# A nanobody against a phosphopantetheine-binding protein

The target, a phosphopantetheine-binding protein from Actinomycetes: MRDSSPADTRSHVRNEVAELLGIAAVEIDDDDDLLDHGLDSIRLMMLADRWRADGGPDAMALMADRRISAWADLLR

The starting nanobody (VHH): QVQLQESGGGLVQAGGSLRLSCAASGSISSLSDMGWYRQAPGKQREFVAISDITGSFEAGSVKGRFTISRDNAKNTVYLQMNSLEPEDTAVYYCNVLDGPRDYWGQGTQVTVSA

The two are predicted to dock like this:
Amino acid sequence: MRDSSPADTRSHVRNEVAELLGIAAVEIDDDDDLLDHGLDSIRLMMLADRWRADGGPDAMALMADRRISAWADLLR
Amino acid sequence: QVQLQESGGGLVQAGGSLRLSCAASGSISSLSDMGWYRQAPGKQREFVAISDITGSFEAGSVKGRFTISRDNAKNTVYLQMNSLEPEDTAVYYCNVLDGPRDYWGQGTQVTVSA
């Protein structure tokens, strides 16, 4: 993750979110509020915990702006 | 207005157990998220566990040892802490997210001695 390009990071975030939600990655726009796609607090915390193991952002930062574009910026 | 009161912290020897409680005063939705975070001296605050209407999740670092549970009738969340290790020493904070409202407790100290 830390050596990925911005486009690679965004694609990675999209794929992980889509996998967790059980929908196709193309169904999610980068600026959609992920709550609107059913990403509840538990699933958000599961992602935060997974990414935290690799030095990812604090869970509160992810909760503050629930968009793929915002999360990709925090993970770079 | 919601106020959170944590209790159940204290000093315990390694391998021991503690049960933390957090009671919310005032009205919170049954859809609220209730959870636990902890912070050891000189470290960043760390997520521990969360409970919402769909279920619960404990962080990987405590999975299998800590269990979150919730009593909606009492607006109370619990953290059962088993097999405690010195690395679990921290101030434990209760958190409630009720829609846009974010509430934090004052914290309760847990100290685990070798």
């Amino acid at each position: 993750m830390r050596d990925s390009s911005p486009a690679d990071t965004r694609s990675h975030v999209r794929n992980e979110v889509a996998e967790l939600l059980g929908i196709a990655a193309v169904e999610i726009d980068d600026d959609d509020d992920l709550l609107d796609h059913g990403l509840d607090s538990i699933r958000l915390m599961m992602l935060a915990d997974r990414w935290r193991a690799d030095g990812g952002p604090d869970a509160m930062a992810l909760m503050a702006d629930r968009r793929i574009s915002a999360w990709a910026d925090l993970l770079r | 207005q919601v106020q959170l009161q944590e209790s159940g912290g204290g000093l315990v020897q390694a391998g021991g157990s503690l049960r933390l409680s957090c009671a919310a005063s005032g009205s919170i939705s049954s859809l609220s998220d209730m959870g636990w975070y902890r912070q050891a001296p000189g470290k960043q605050r760390e997520f521990v566990a969360i409970s919402d209407i769909t279920g619960s999740f404990e962080a990987g670092s405590v999975k299998g040892r800590f269990t979150i549970s919730r009593d909606n009738a009492k607006n109370t969340v619990y953290l059962q802490m088993n097999s405690l290790e010195p690395e679990d020493t921290a101030v434990y904070y209760c958190n409630v997210l009720d829609g846009p409202r974010d509430y934090w407790g004052q914290g309760t100290q847990v100290t685990v001695s070798a």

The site is largely helical, with hydrophobic target residues Ile42, Met45, Met46, Met60 and Met63 among charged ones such as Asp40, Asp49 and Arg52. The binder's CDR2 and framework Phe47 meet target Met45, its CDR1 reaches Ser41, its CDR3 meets Met63, and its framework Trp104 covers Met60. Numbering is sequential along each chain and follows no antibody scheme.

All structures and outcomes here are computed predictions, not laboratory measurements. Each trial mutates the baseline, the best design so far.

## CDR3 and the edge of the site

Trial 1 makes P100R in CDR3, where the proline has no steady target partner. Predicted binding is essentially unchanged, so the mutation is not kept. Arg100 forms a salt bridge with target Asp33 but sits near target Arg66, and attraction and repulsion may cancel.

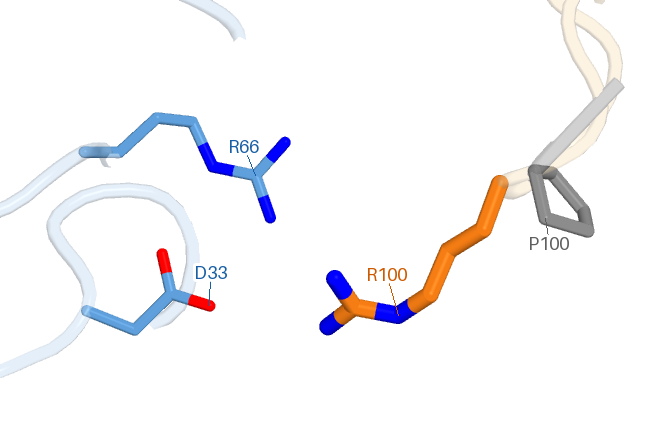
P100R with target Asp33 and Arg66, showing the old side chain in gray, the new one in orange and target residues in blue. These views use one predicted model apiece and draw its polar contacts as dashes; a bond that most other predictions lack is treated as absent in the text.

## CDR1 and CDR2 along the helix

Trial 2 combines D33Y+T54G+F57Y+A59I. Binder Asp33, in CDR1, hydrogen-bonds to target Ser41. In CDR2, Thr54 grazes target Asp40 and Ile42, Phe57 lies against Met45, Met46 and Asp49, and Ala59 brushes Asp49. The set is expected to reduce affinity sharply. The variant cannot be placed reliably, so no single mutation can be blamed.

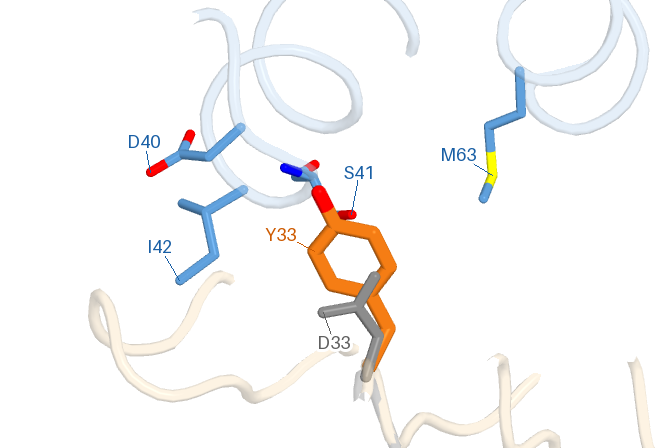
D33Y, with the variant laid onto the baseline pose, near target Ser41 and Ile42.

Trial 3, I50H, replaces a CDR2 isoleucine resting on target Met45. Predicted binding is much weaker, and no dependable pose emerges. In this baseline, a polar ring may be a poor substitute for a hydrophobic side chain.

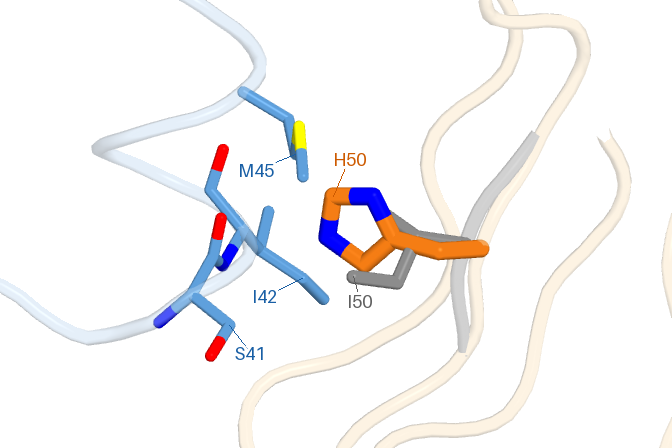
I50H, overlaid on the baseline pose, with target Ser41, Ile42 and Met45.

Trial 4 isolates D33Y, replacing the binder's hydrogen-bond partner for target Ser41. Expected affinity stays about level. Tyr33 lies against target Ser41 and Ile42, and binder Ile50 gains contact with Ser41, so new packing may offset the lost bond. The baseline stands.

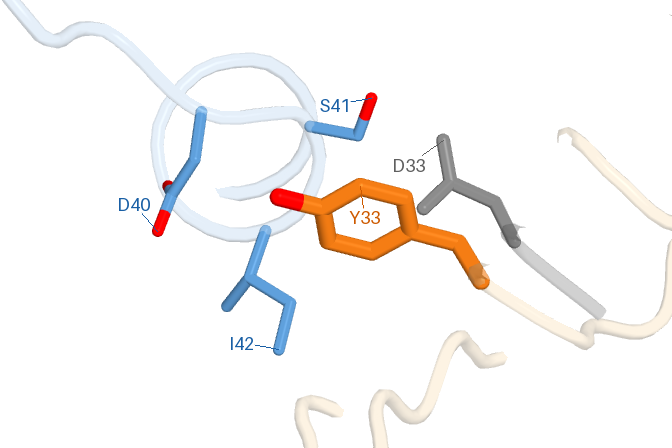
D33Y beside target Asp40, Ser41 and Ile42.

In trial 5, A59N changes the alanine that lightly touches target Asp49. The variant is expected to be a weaker binder. Its placement is uncertain, and contacts do not explain the loss.

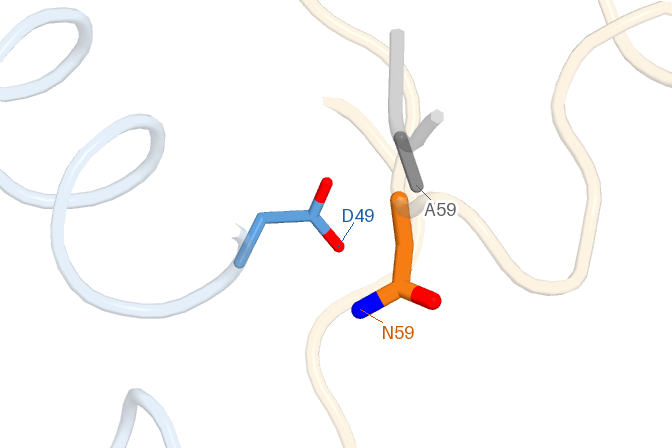
A59N beside target Asp49.

Trial 6 makes T54D, where threonine skims target Asp40 and Ile42. Predicted binding hardly moves, and the baseline keeps threonine. Asp54 has no steady partner, which suggests that the original contacts contribute little.

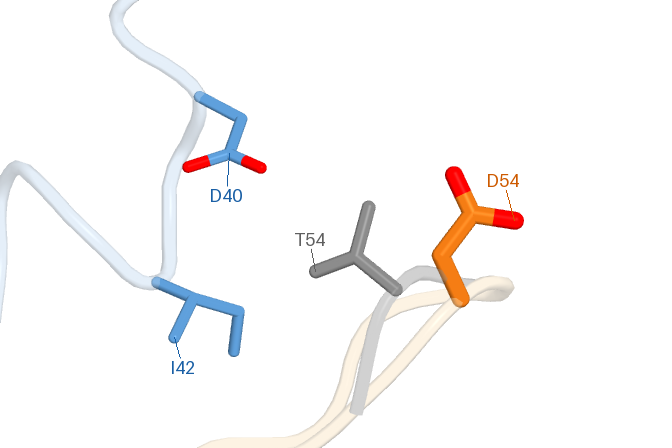
T54D with target Asp40 and Ile42.

Trial 7, D33V+T54Q+F57V+A59D, alters the hydrogen bond to target Ser41, the aromatic contact with Met45, Met46 and Asp49, and light contacts with Asp40, Ile42 and Asp49. Predicted binding is far weaker, with no trustworthy pose. Valine may cover the methionines poorly and binder Asp59 may repel target Asp49, but neither is tested alone.

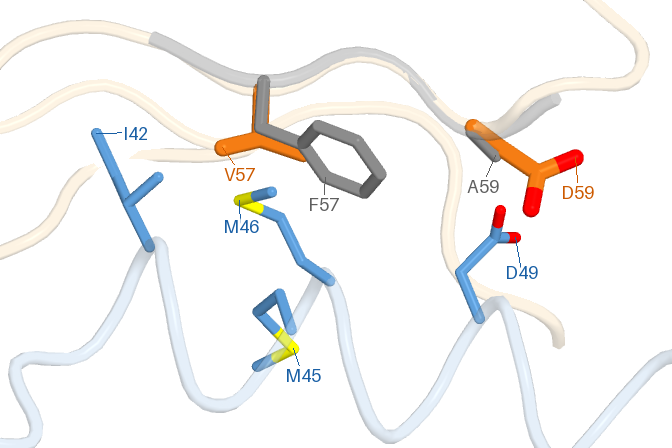
F57V and A59D, overlaid on the baseline pose, with target Met45, Met46 and Asp49.

## Around target Met63 and Ile42

Trial 8, L97V, shortens the CDR3 leucine that sits against target Met63. It is expected to leave affinity much the same and is not adopted. Val97 only just reaches Met63, while binder Ile50 gains contact with target Ser41, perhaps in compensation.

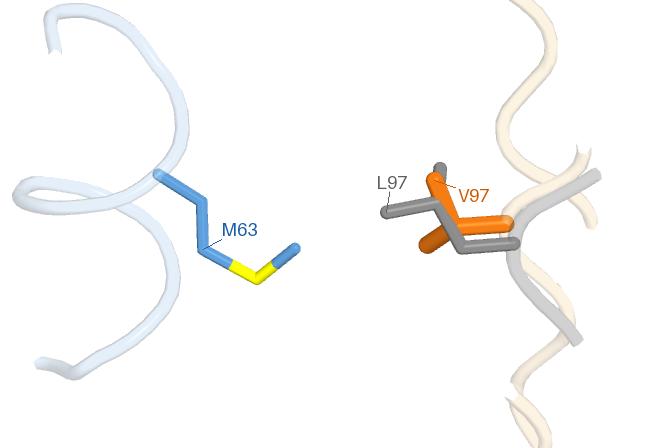
L97V beside target Met63.

Trial 9 makes D33I+D52H+T54A+D102E. Binder Asp33 bonds to target Ser41, Asp52 and Thr54 lie by target Ile42 and Asp40, and Asp102 in CDR3 grazes target Met60. The result is expected to be a much weaker binder. With no reliable pose, any benefit from removing a negative charge near Asp40 cannot be separated from the other changes.

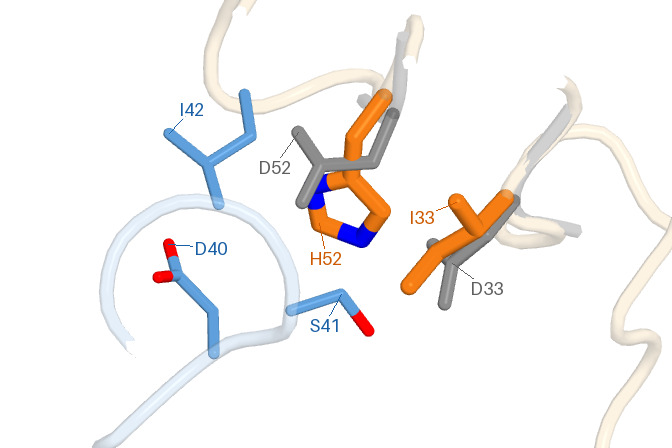
D52H and D33I, overlaid on the baseline pose, with target Asp40, Ser41 and Ile42.

Trial 10 makes I50H+G55R+L97V+P100R. Binder Ile50 and Leu97 rest on target Met45 and Met63 respectively, Gly55 in CDR2 brushes target Ile42, and Pro100 has no steady partner. Predicted binding is much stronger, and all four mutations enter the baseline.

The pose shifts, with His50 and Val97 still against their methionines. Arg55 forms a salt bridge with target Asp40 and lies along Ile42, while Arg100 bridges to target Asp33 and Asp36 and leans on Leu35. Each also nears a like charge, target Arg43 and Arg66 respectively. In the binder's framework, Arg45 gains contact with target Met60, Phe47 gains a backbone hydrogen bond to target Asp58, and a salt bridge from Glu46 replaces Gln44's hydrogen bond to target Arg52.

Arginine plausibly suits these spots because its charged tip can reach an aspartate while its long stem covers a hydrophobic neighbor. Yet I50H alone was strongly unfavorable, L97V and P100R were neutral, and G55R has no separate test. The gain belongs to the combination, whose shifted pose may accommodate the histidine.

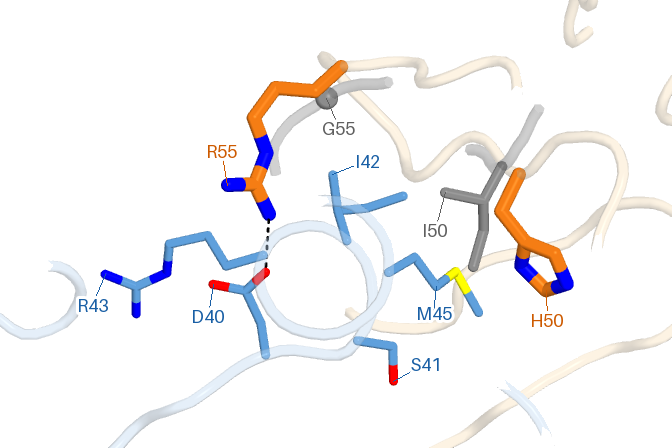
I50H and G55R with target Asp40, Ile42, Arg43 and Met45.

## The Met45 patch and the Leu35 edge

Trial 11 is D33L+F57V+G99A+R100Y. Binder Asp33 now rests on target Ile42, and Phe57 still covers target Met45, Met46 and Asp49. In CDR3, Gly99 skims target Leu35 and Arg66, and Arg100 holds its salt bridges. These mutations are expected to reduce affinity greatly. No pose is dependable, but losing both the ring at 57 and the charge at 100 is a plausible cause.

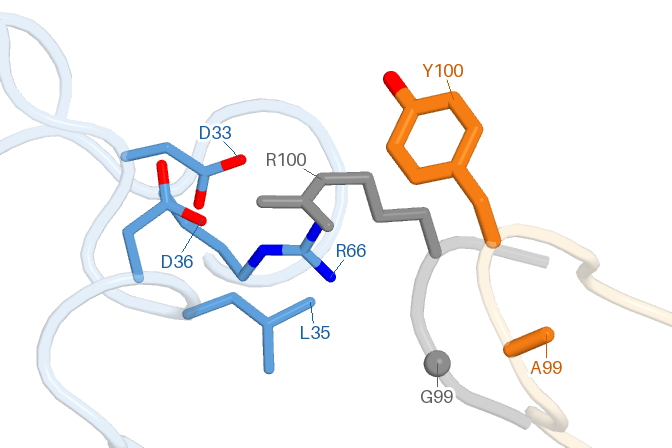
R100Y and G99A, overlaid on the baseline pose, with target Asp33, Leu35, Asp36 and Arg66.

Trial 12, S51V+F57L+G99Y+R100D, changes three of the same residues along with CDR2 Ser51, which lightly touches target Ile42. Predicted binding is far weaker, and the binder's position is unresolved. In the baseline pose, Asp100 would face target Asp33 and Asp36, possibly turning attraction into repulsion.

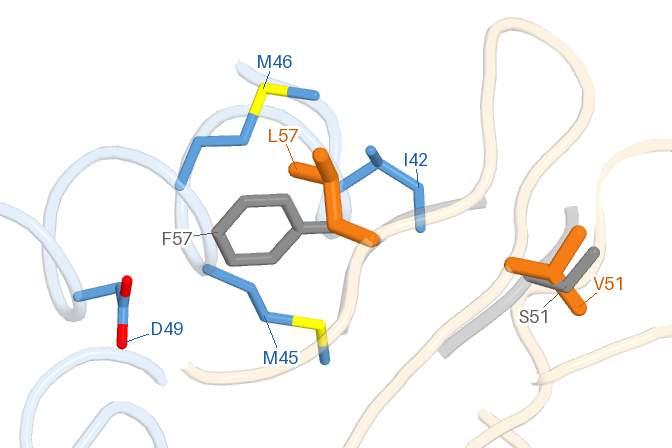
F57L and S51V, overlaid on the baseline pose, with target Ile42, Met45, Met46 and Asp49.

Trial 13, D33E+S51N+F57E+R100I, replaces two neighbors of target Ile42, the ring over the methionines and the arginine beside target Leu35. This variant is expected to be a much weaker binder and cannot be placed with confidence. Glu57 might be repelled by target Asp49, and Ile100 cannot form salt bridges.

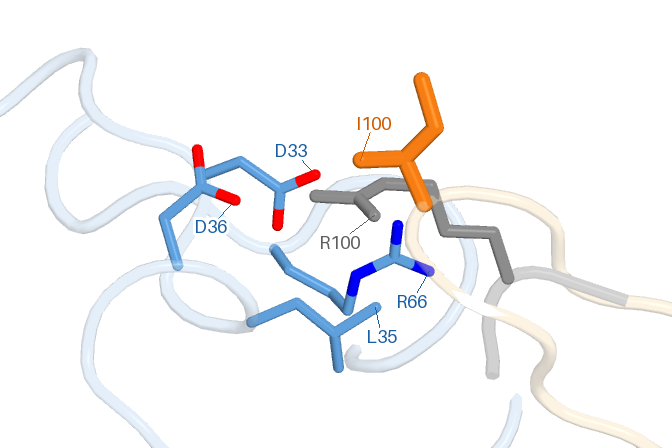
R100I with target Asp33, Leu35, Asp36 and Arg66.

Trial 14 repeats T54D on the current baseline, where Thr54 has no steady target contact. This time predicted binding is weaker. Asp54 also lacks a partner, so contacts do not explain why a once neutral mutation now carries a cost.

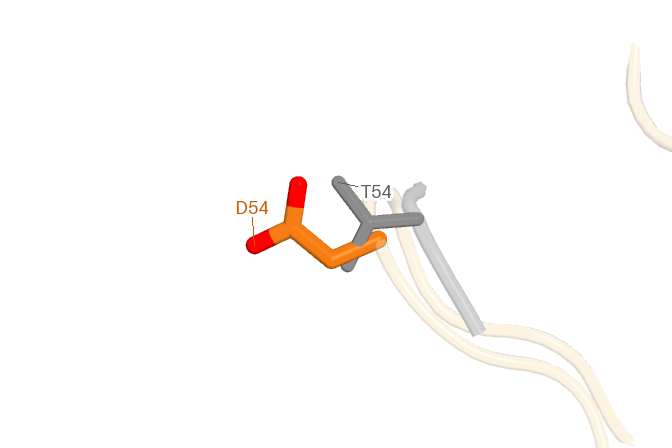
T54D, with no target residue close enough to draw.

Trial 15 combines F57E+A59G+V97Y+R100I. Binder Phe57 and Ala59 meet the helix around target Asp49, Val97 touches target Met63, and Arg100 pairs with target Asp33 and Asp36. The set is expected to reduce affinity substantially. The binder adopts a different pose: Glu57 meets target Leu35 and forms a salt bridge with Arg66, Gly59 grazes target Asp36, Tyr97 lies on target Ile42 and Arg43, and Ile100 has no steady partner. These new contacts apparently cannot replace those given up.

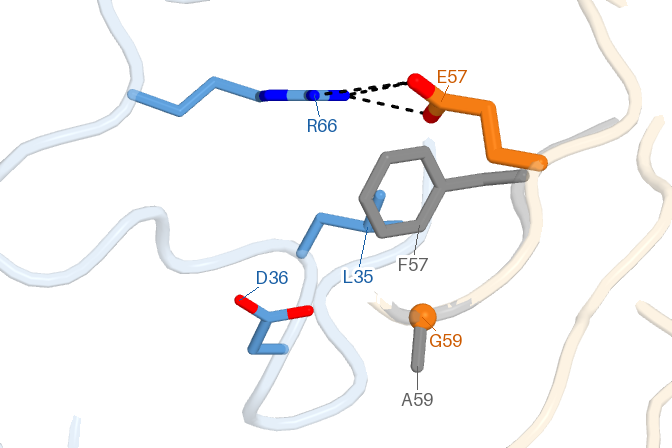
F57E and A59G, with the old binder laid onto the new pose, near target Leu35, Asp36 and Arg66.

## The loops over target Ile42

Trial 16 makes D33E+S51T+D52F+F57L. The first three binder positions touch target Ile42, Ser51 only lightly, while Phe57 covers target Met45, Met46 and Asp49. Predicted binding is much weaker. No reliable pose shows why, though crowding at Ile42 or loss of the ring at 57 could contribute.

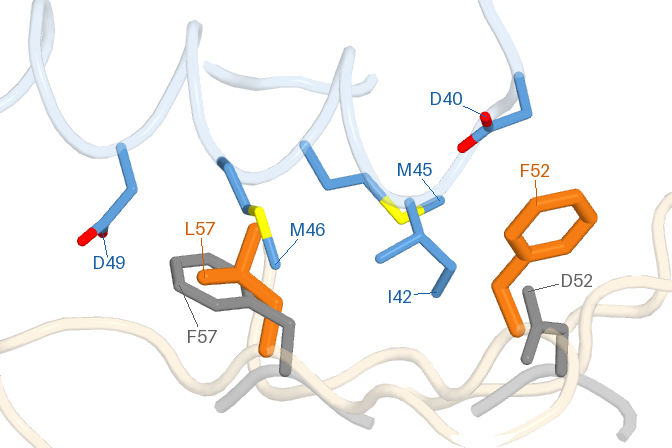
F57L and D52F, overlaid on the baseline pose, with target Ile42, Met45, Met46 and Asp49.

Trial 17, D33W+H50I+D52I+F57V, replaces two binder aspartates on target Ile42 and two rings on target Met45. A far weaker binder is expected, and its placement is uncertain. Tryptophan may be too bulky or valine too small, and the effect of restoring Ile50 cannot be read separately.

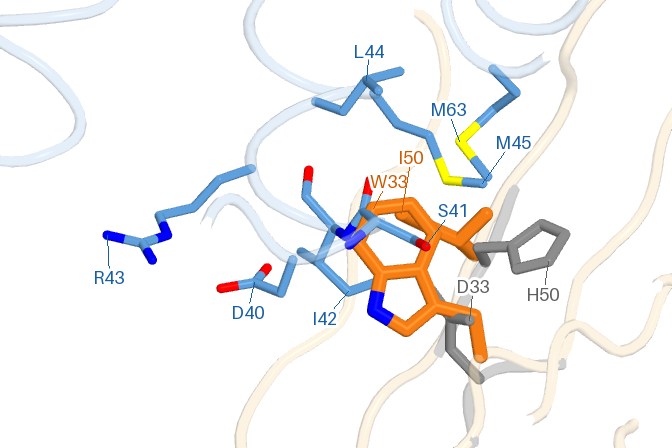
D33W and H50I, overlaid on the baseline pose, with target Ser41, Ile42 and Met45.

Trial 18 makes D33S, where the binder's aspartate rests against target Ile42. The mutation is expected to enhance affinity and joins the baseline. Ser33 only brushes target Ser41 and Ile42, so added contact does not explain the gain. Shedding a charge beside a hydrophobic residue may help, although tyrosine did so without benefit in the starting design, so size or context probably matters too.

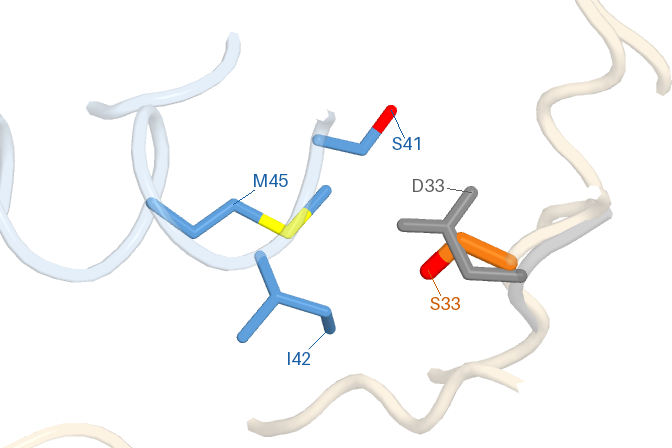
D33S with target Ser41, Ile42 and Met45.

## The whole interface

The best design carries D33S+I50H+G55R+L97V+P100R. Its predicted binding is much stronger than the starting design's, with moderate confidence in the modelled interface.

Its sequence: QVQLQESGGGLVQAGGSLRLSCAASGSISSLSSMGWYRQAPGKQREFVAHSDITRSFEAGSVKGRFTISRDNAKNTVYLQMNSLEPEDTAVYYCNVVDGRRDYWGQGTQVTVSA

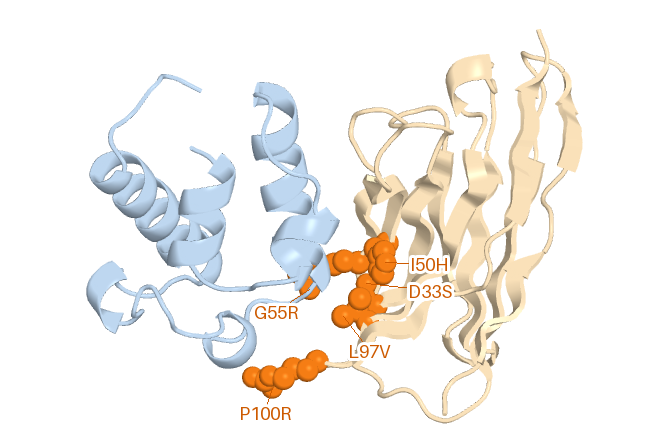
The final complex, with the target pale blue, the binder pale orange and side chains that differ from the start as orange spheres.

The predictions favor a binder that covers the target's methionines, mostly with aromatic or hydrophobic side chains. Binder Phe47, His50 and Phe57 gather on target Met45, with Phe57 also reaching Met46. Binder Tyr37, Arg45 and Trp104 meet target Met60, and Val97 meets Met63.

Around that core they favor complementary charges: binder Arg55 for target Asp40, Arg100 for target Asp33 and Asp36, and Glu46 for target Arg52. The two arginines, His50 and Val97 are supported as a set, and small, neutral serine is preferred to aspartate at binder position 33.

They disfavor His50 on its own, asparagine at 59 and, in the shifted pose, aspartate at 54. Every variant replacing Phe57 or Arg100 is predicted to bind much more weakly. Although each carries other mutations too, the cautious choice is to keep that ring and that positive charge.